Scientist: The target is the DUF1285 domain-containing protein from Psychrobacter, with this sequence: MDLVIKSNGEWWHEGEKVTRESLVSLFASILWKEDHDGIAEYFLKTPVQKLRIQVEDAPLFINDVGIIKEDDESWLEFMTTTGDVVRLDNEHPITLQAYNPTLTHNVNVRADNKQEQTSEVSVRPYMTVRNGLTALIARHTFYHLTEIGELTECNGETILTLQSGAESYQISMPAD
The starting design is a 67-residue minibinder: QREEIEFFRRRAKEAAEEFERRNSGASSELKRMVRRFLRVLLSFDDDDSEDLLYILYRLFLAFVSLQ
Nobody has measured binding here; the structures and the effects we discuss all come from a structure prediction model. First, R36L, in the binder's helix 2. Does this mutant show enhanced affinity over the starting design?

Colleague: No, diminished affinity is predicted. In the starting design, the binder's R36 hydrogen-bonds to the backbone of the target's S25 and to S29, and it also lies against L26. L36 keeps only a faint touch on L26. Leucine can't form side-chain hydrogen bonds, which probably explains the loss. R36 stays.

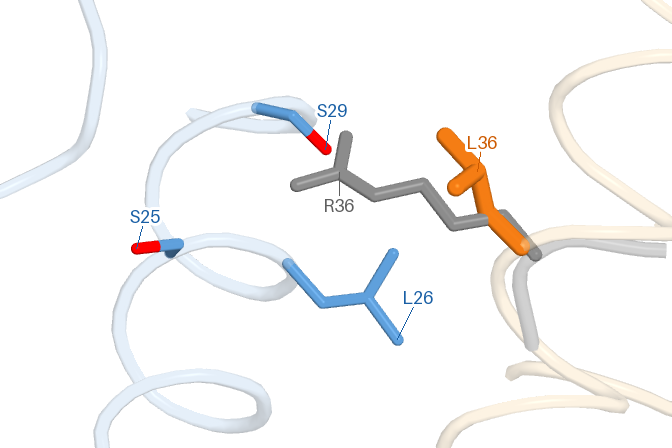
Close-up of R36L, with the old side chain in gray, the new one in orange and the target's S25, L26 and S29 in blue. The close-ups each come from a single predicted structure, whose polar contacts are dashed; the text goes by what most predictions agree on, which may be fewer bonds.

Scientist: Next, three mutations together on that same starting design: R36F+F44W+D51H. They fall in helix 2, the loop after it and helix 3. Does the combination improve binding to the target?

Colleague: No, it makes predicted binding much worse. The model finds no placement it trusts, so there are no new contacts to read. Before the change, R36 makes the bonds we just discussed, F44 covers the target's R20 and L23, and D51 sits near E14, where two negative charges face each other. The mutations come as a set, so the blame can't be assigned to any one of them.

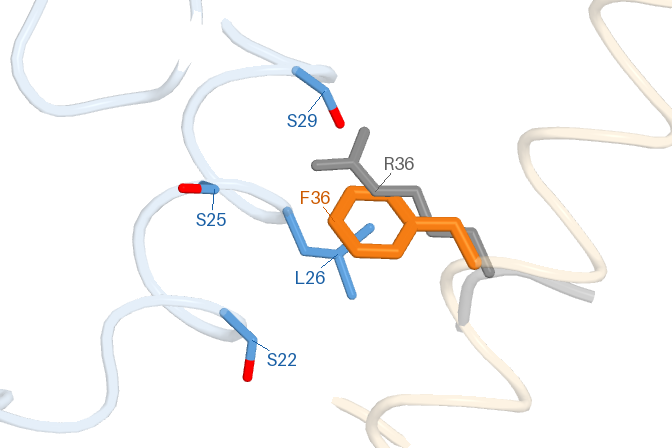
Close-up of R36F, with the target's S22, S25, L26 and S29.

Scientist: Could I trouble you to assess whether F37T+S43P+L59P turns the starting design into a better or a worse binder? The first two positions are in helix 2, the third in helix 3.

Colleague: A much worse binder, by prediction, again without a trustworthy pose. The original F37 rests on the target's L26, S43 hydrogen-bonds to R20 through both its backbone and its side chain, and L59 sits against F27 and L51. Proline tends to disrupt helices, and this mutant puts one in each of two helices, so that is a likely contributor. The separate effects remain unknown.

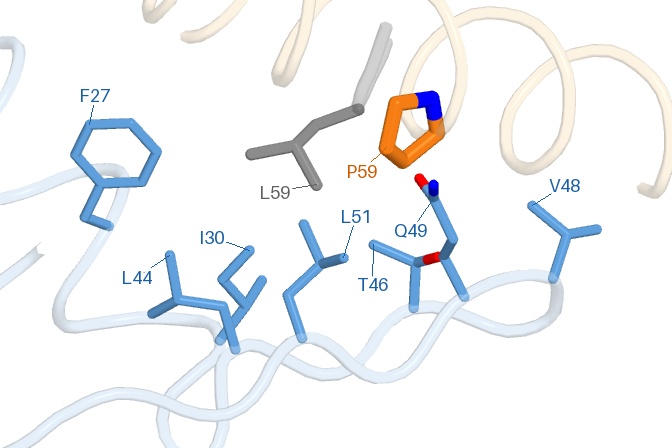
Close-up of L59P, with the target's F27, I30, L44, T46, V48, Q49 and L51.

Scientist: Then take position 59 alone. Does the binder bind the target better with L59D?

Colleague: No, much worse is the prediction, and this time a single mutation is responsible. L59 faces the target's F27 and L51, both greasy. A negative charge is poorly suited to such surroundings, which likely explains the drop. The model offers no reliable pose for D59, so its actual contacts are unknown.

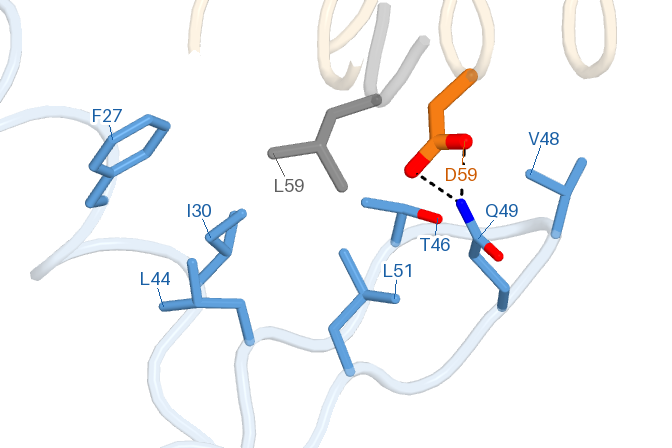
Close-up of L59D, with the target's F27, I30, L44, T46, V48, Q49 and L51.

Scientist: Still on the starting design, does the L52Y mutant, also in helix 3, show enhanced affinity?

Colleague: No, strongly diminished affinity is predicted. L52 nestles among the target's H13, V18 and L23. Tyrosine is bulkier and carries a polar hydroxyl, so it may simply not fit where leucine does. With no confident placement for Y52, that stays an inference.

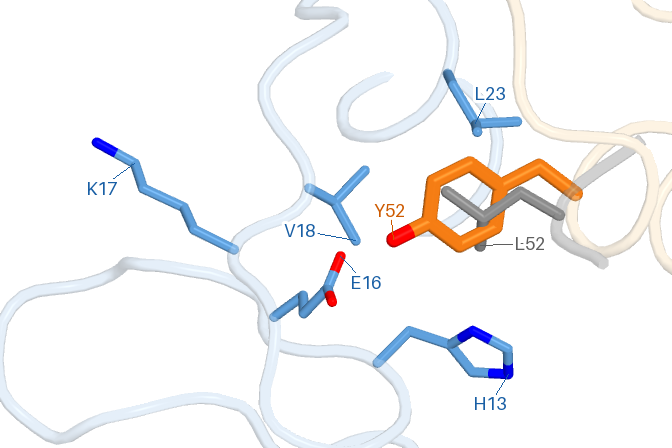
Close-up of L52Y, with the target's H13, E16, K17, V18 and L23.

Scientist: Further along helix 3, does F63H improve binding to the target?

Colleague: No, it makes predicted binding much worse. F63 covers the target's T46 and P47. Histidine is also a ring, but a more polar one, and that may be what costs the design here. The pose is too uncertain to show what H63 would touch.

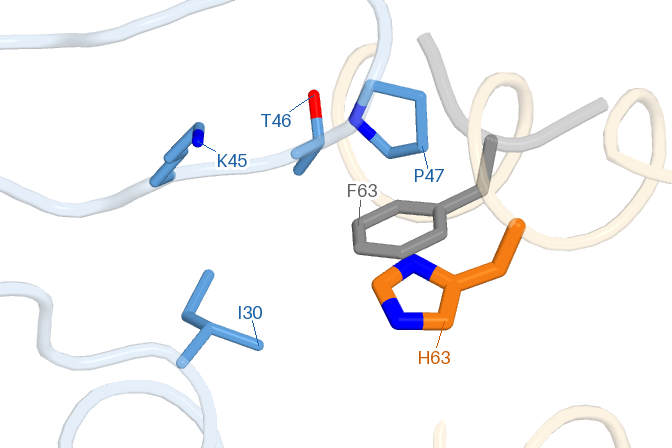
Close-up of F63H, with the target's I30, K45, T46 and P47.

Scientist: What about a greasy replacement there? Could you judge whether F63V makes a better or a worse binder?

Colleague: A worse one is predicted, though the fall is less severe than with histidine. V63 still meets T46 but no longer reaches P47, probably because valine is smaller than phenylalanine. The neighbors shift too: L59 swaps the target's F27 for Q49, A62 loses T46, and L66 picks up V48. F63 stays.

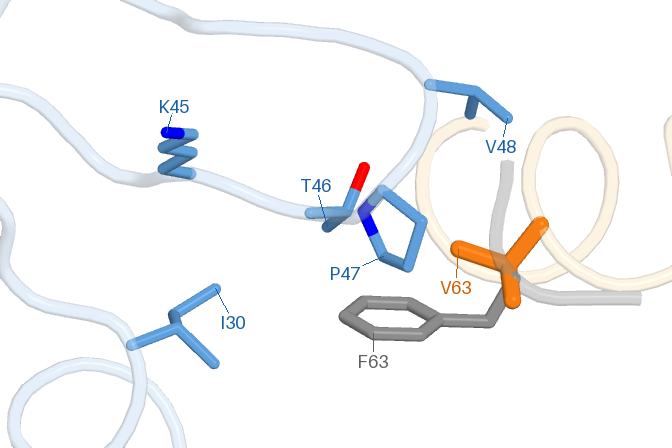
Close-up of F63V, with the target's I30, K45, T46, P47 and V48.

Scientist: Back to position 59. Does the starting design bind the target better with L59G?

Colleague: No, much worse, according to the model. G59 only grazes T46 and P47 and loses F27 and L51. Glycine has no side chain to fill that greasy spot, a likely reason for the drop. Nearby residues partly compensate, with L52 and L56 reaching F27 and I55 reaching L51. Meanwhile R36, over in helix 2, loses its contacts with S25, L26 and S29.

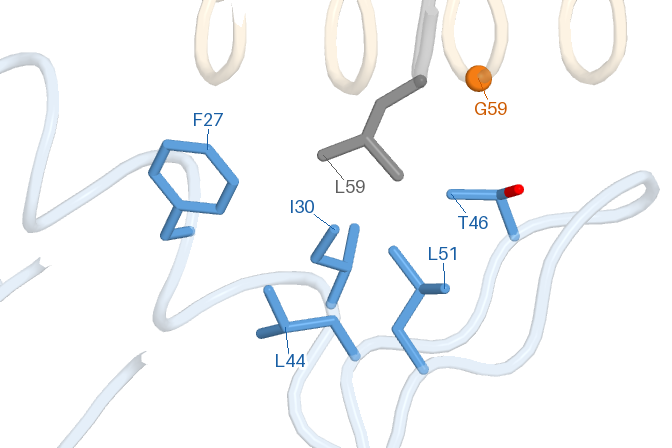
Close-up of L59G, with the target's F27, I30, L44, T46 and L51.

Scientist: Now a helix 2 set, R36K+V40E+S43P. Does this mutant show enhanced affinity over the starting design?

Colleague: No, the predicted affinity is strongly diminished. K36 keeps L26 but loses the hydrogen bonds to S25 and S29, so positive charge alone doesn't replace what arginine does. E40 holds on to V40's contacts with the target's S22, L23 and L26, and adds a hydrogen bond to S22. P43 hardly touches R20, where S43 had hydrogen bonds, and F44 lets go of R20 and L23. The losses at 36 and 43 look costly, but the set doesn't separate them.

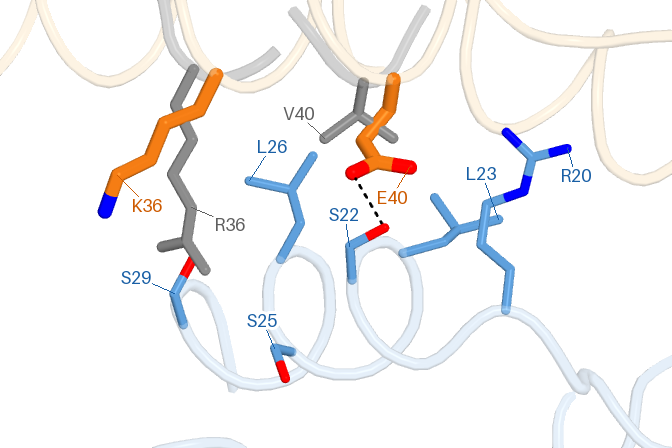
Close-up of R36K and V40E, with the target's R20, S22, L23, S25, L26 and S29.

Scientist: Does D51S, in helix 3, improve binding to the target?

Colleague: Yes, the model predicts better binding. D51 sits near the target's E14, and both are negative. S51 removes that repulsion, hydrogen-bonds to both H13 and E14, and lies against H13. As a lone mutation, it earns the credit itself. D51S is carried forward, and the best design so far now has S51.

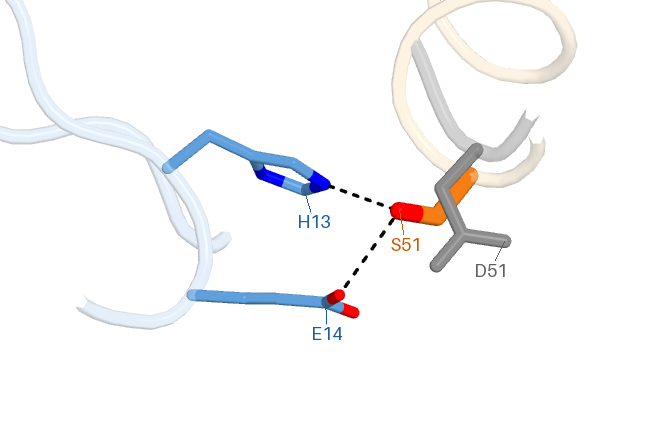
Close-up of D51S, with the target's H13 and E14.

Scientist: With S51 in place, could you tell me whether F63L makes a better or a worse binder?

Colleague: Neither; it's predicted to stay comparable. L63 keeps P47 but gives up T46. L59 and A62 both gain the target's Q49, while A62 loses T46. Leucine is still greasy and larger than valine, which may be why it's tolerated. It brings no gain, so F63 remains in the best design so far.

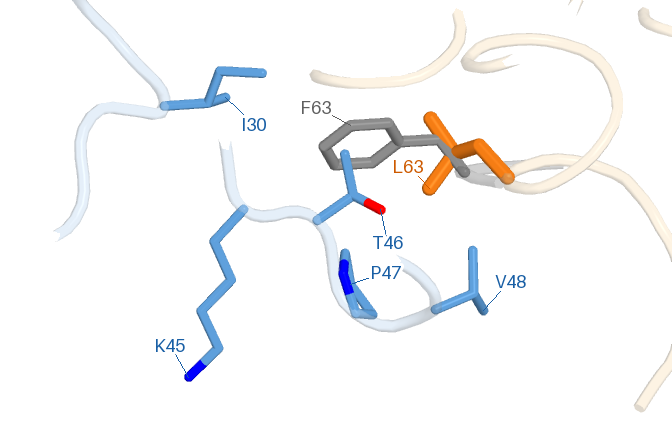
Close-up of F63L, with the target's I30, K45, T46, P47 and V48.

Scientist: Does the best design so far bind the target better with M33L+R36N+A62V? That's two positions in helix 2 and one in helix 3.

Colleague: No, much worse is predicted. L33 settles on the target's I30, which M33 only brushes, and V62 trades T46 for Q49. N36, however, has just a light touch on L26 and none of R36's hydrogen bonds. S51 also loses its contacts with H13 and E14. Asparagine is polar but shorter than arginine, which may be why it falls short, though three mutations changed at once.

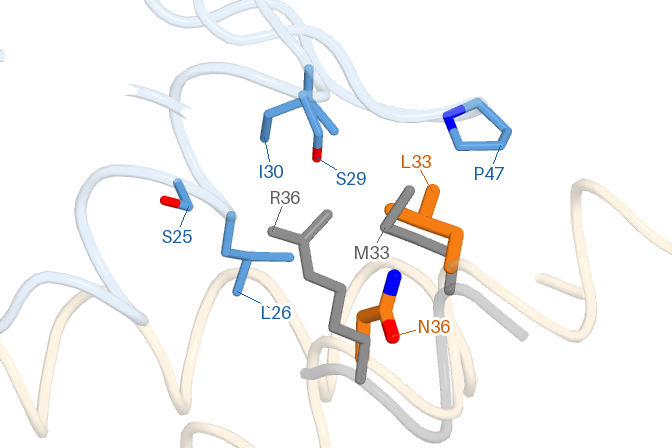
Close-up of M33L and R36N, with the target's S25, L26, S29, I30 and P47.

Scientist: And L59Y alone, does that mutant show enhanced affinity over the best design so far?

Colleague: No, strongly diminished affinity is predicted, with no dependable pose. L59 still sits against F27 and L51 at this stage. Tyrosine is bulkier and more polar than leucine, so a poor fit is plausible, but there are no contacts to confirm it.

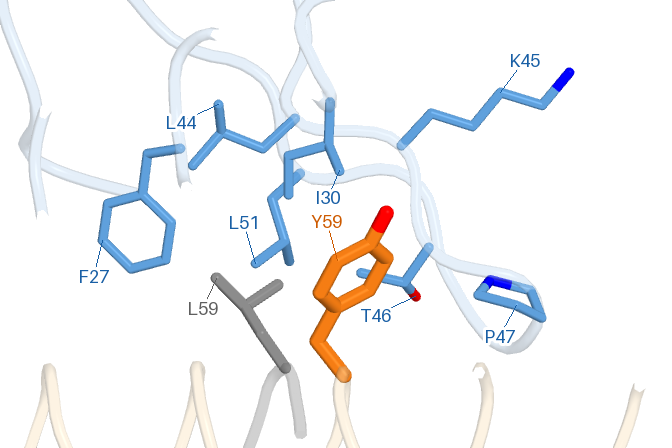
Close-up of L59Y, with the target's F27, I30, L44, K45, T46, P47 and L51.

Scientist: Does F37L+D48E+A62L improve binding? Those are in helix 2, the following loop and helix 3.

Colleague: No, the model has it binding much worse. F37 covers the target's L26, D48 forms a salt bridge with R20, and A62 touches T46. Each replacement keeps the general character of the original, greasy for greasy and acid for acid, so the size of the drop is hard to explain. Without a confident pose, the contacts don't say which mutation matters.

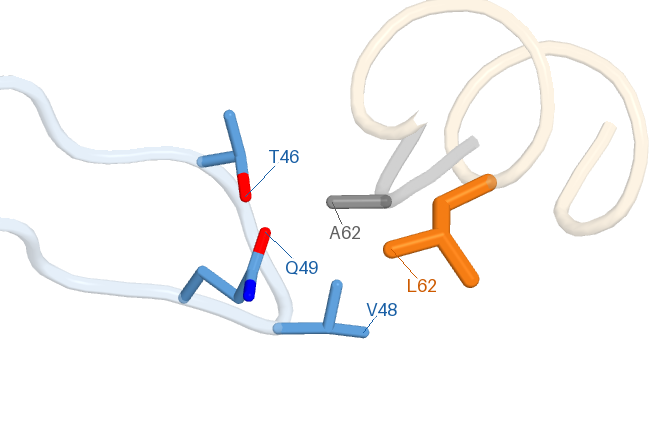
Close-up of A62L, with the target's T46, V48 and Q49.

Scientist: Could you assess whether R36H makes the best design so far a better or a worse binder?

Colleague: A much worse one, by prediction. R36 hydrogen-bonds to S25, including its backbone, and to S29, and lies on L26. Histidine is shorter and often uncharged, so it may be unable to take over those roles. The model can't place H36 with confidence, so that's only a likely reading.

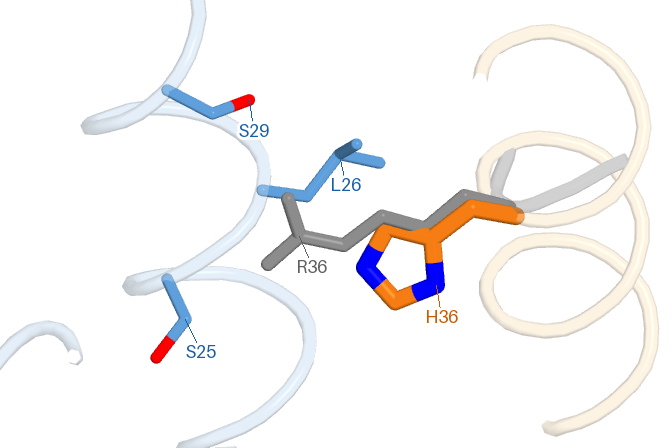
Close-up of R36H, with the target's S25, L26 and S29.

Scientist: Now three in helix 3: I55D+L59M+F63L. Does the binder bind the target better with them?

Colleague: Yes, better binding is predicted. M59 keeps F27 and L51 and adds M1 and L44; methionine is greasy and flexible, which plausibly suits this patch. D55 keeps I55's contact with M1 and hydrogen-bonds to H13, though it lies near the like-charged E14. L63 touches T46, P47 and V48 only lightly. Elsewhere, M33 gains T46 and P47 and L56 gains F27, while S51 loses H13 and A62 loses T46. The gain belongs to the set, and all three mutations join S51 in the best design so far.

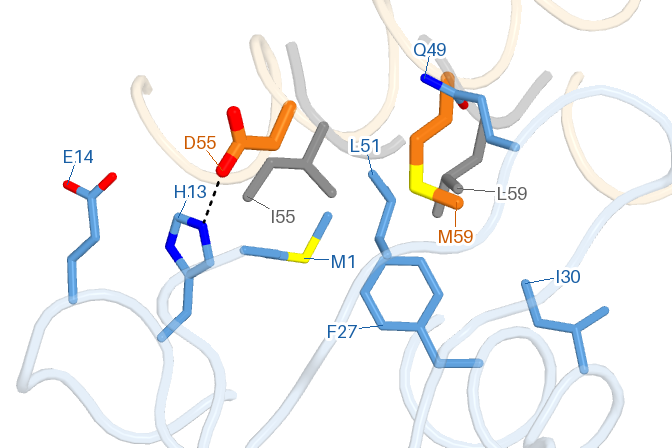
Close-up of I55D and L59M, with the target's M1, H13, E14, F27, I30, Q49 and L51.

Scientist: On that design, does S43N+D48E+S51H show enhanced affinity?

Colleague: No, diminished affinity is predicted. N43 barely meets R20, losing both of S43's hydrogen bonds. E48 keeps the salt bridge with R20, and H51 keeps the hydrogen bond to E14 and packs against it. F44 loses R20 and L23, and M59 loses F27, while M33 gains I30 and L52 gains F27. The weaker hold on R20 may contribute, but the mutations aren't separated. None is kept.

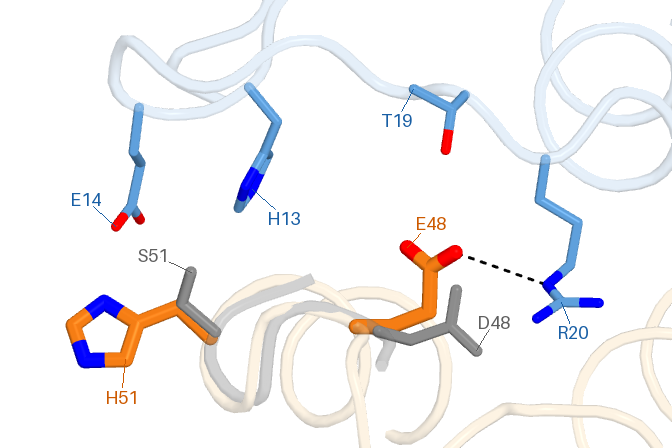
Close-up of D48E and S51H, with the target's H13, E14, T19 and R20.

Scientist: So which design comes out on top?

Colleague: The starting design with D51S+I55D+L59M+F63L, which is predicted to bind better than the start: QREEIEFFRRRAKEAAEEFERRNSGASSELKRMVRRFLRVLLSFDDDDSESLLYDLYRMFLALVSLQ

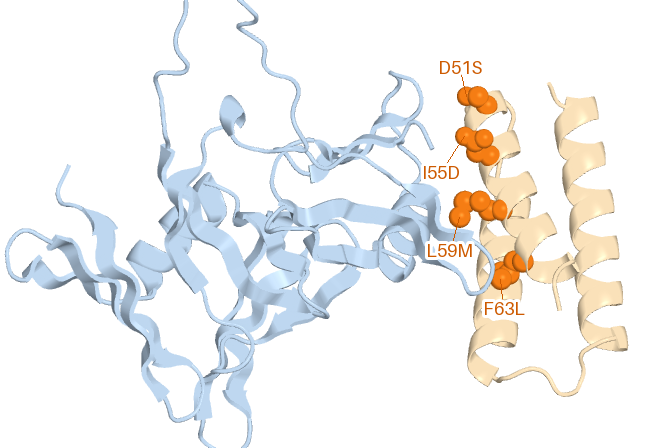
The whole final complex, with the target in pale blue, the binder in pale orange and the side chains that differ from the start as orange spheres.

Scientist: What does this target want from a binder, then?

Colleague: The predictions favor an arginine at 36, bonded to S25 and S29 and lying on L26. Leucine and histidine both do worse there on their own, and lysine, asparagine and phenylalanine appear only in losing sets.

In helix 3, position 59 needs a flexible, greasy side chain for F27 and L51. Leucine works, and methionine sits in the best design, though never tested alone. Avoid aspartate, glycine and tyrosine. Keep leucine at 52, against H13, V18 and L23, where tyrosine fails. At 63, phenylalanine and leucine are about equal, valine is worse and histidine much worse.

Near E14, serine at 51 is better than aspartate, the clearest single gain. That doesn't rule out every acid nearby, since D55 is part of a winning set and bonds to H13, but its own effect is unknown.

Around R20, the model keeps S43's hydrogen bonds and the salt bridges from D45 and D48. Every set that changes S43 or D48 does worse, yet none isolates either one. The same caution covers F37 and V40, which cover the greasy L26: sensible to keep, but not proven essential even within the predictions.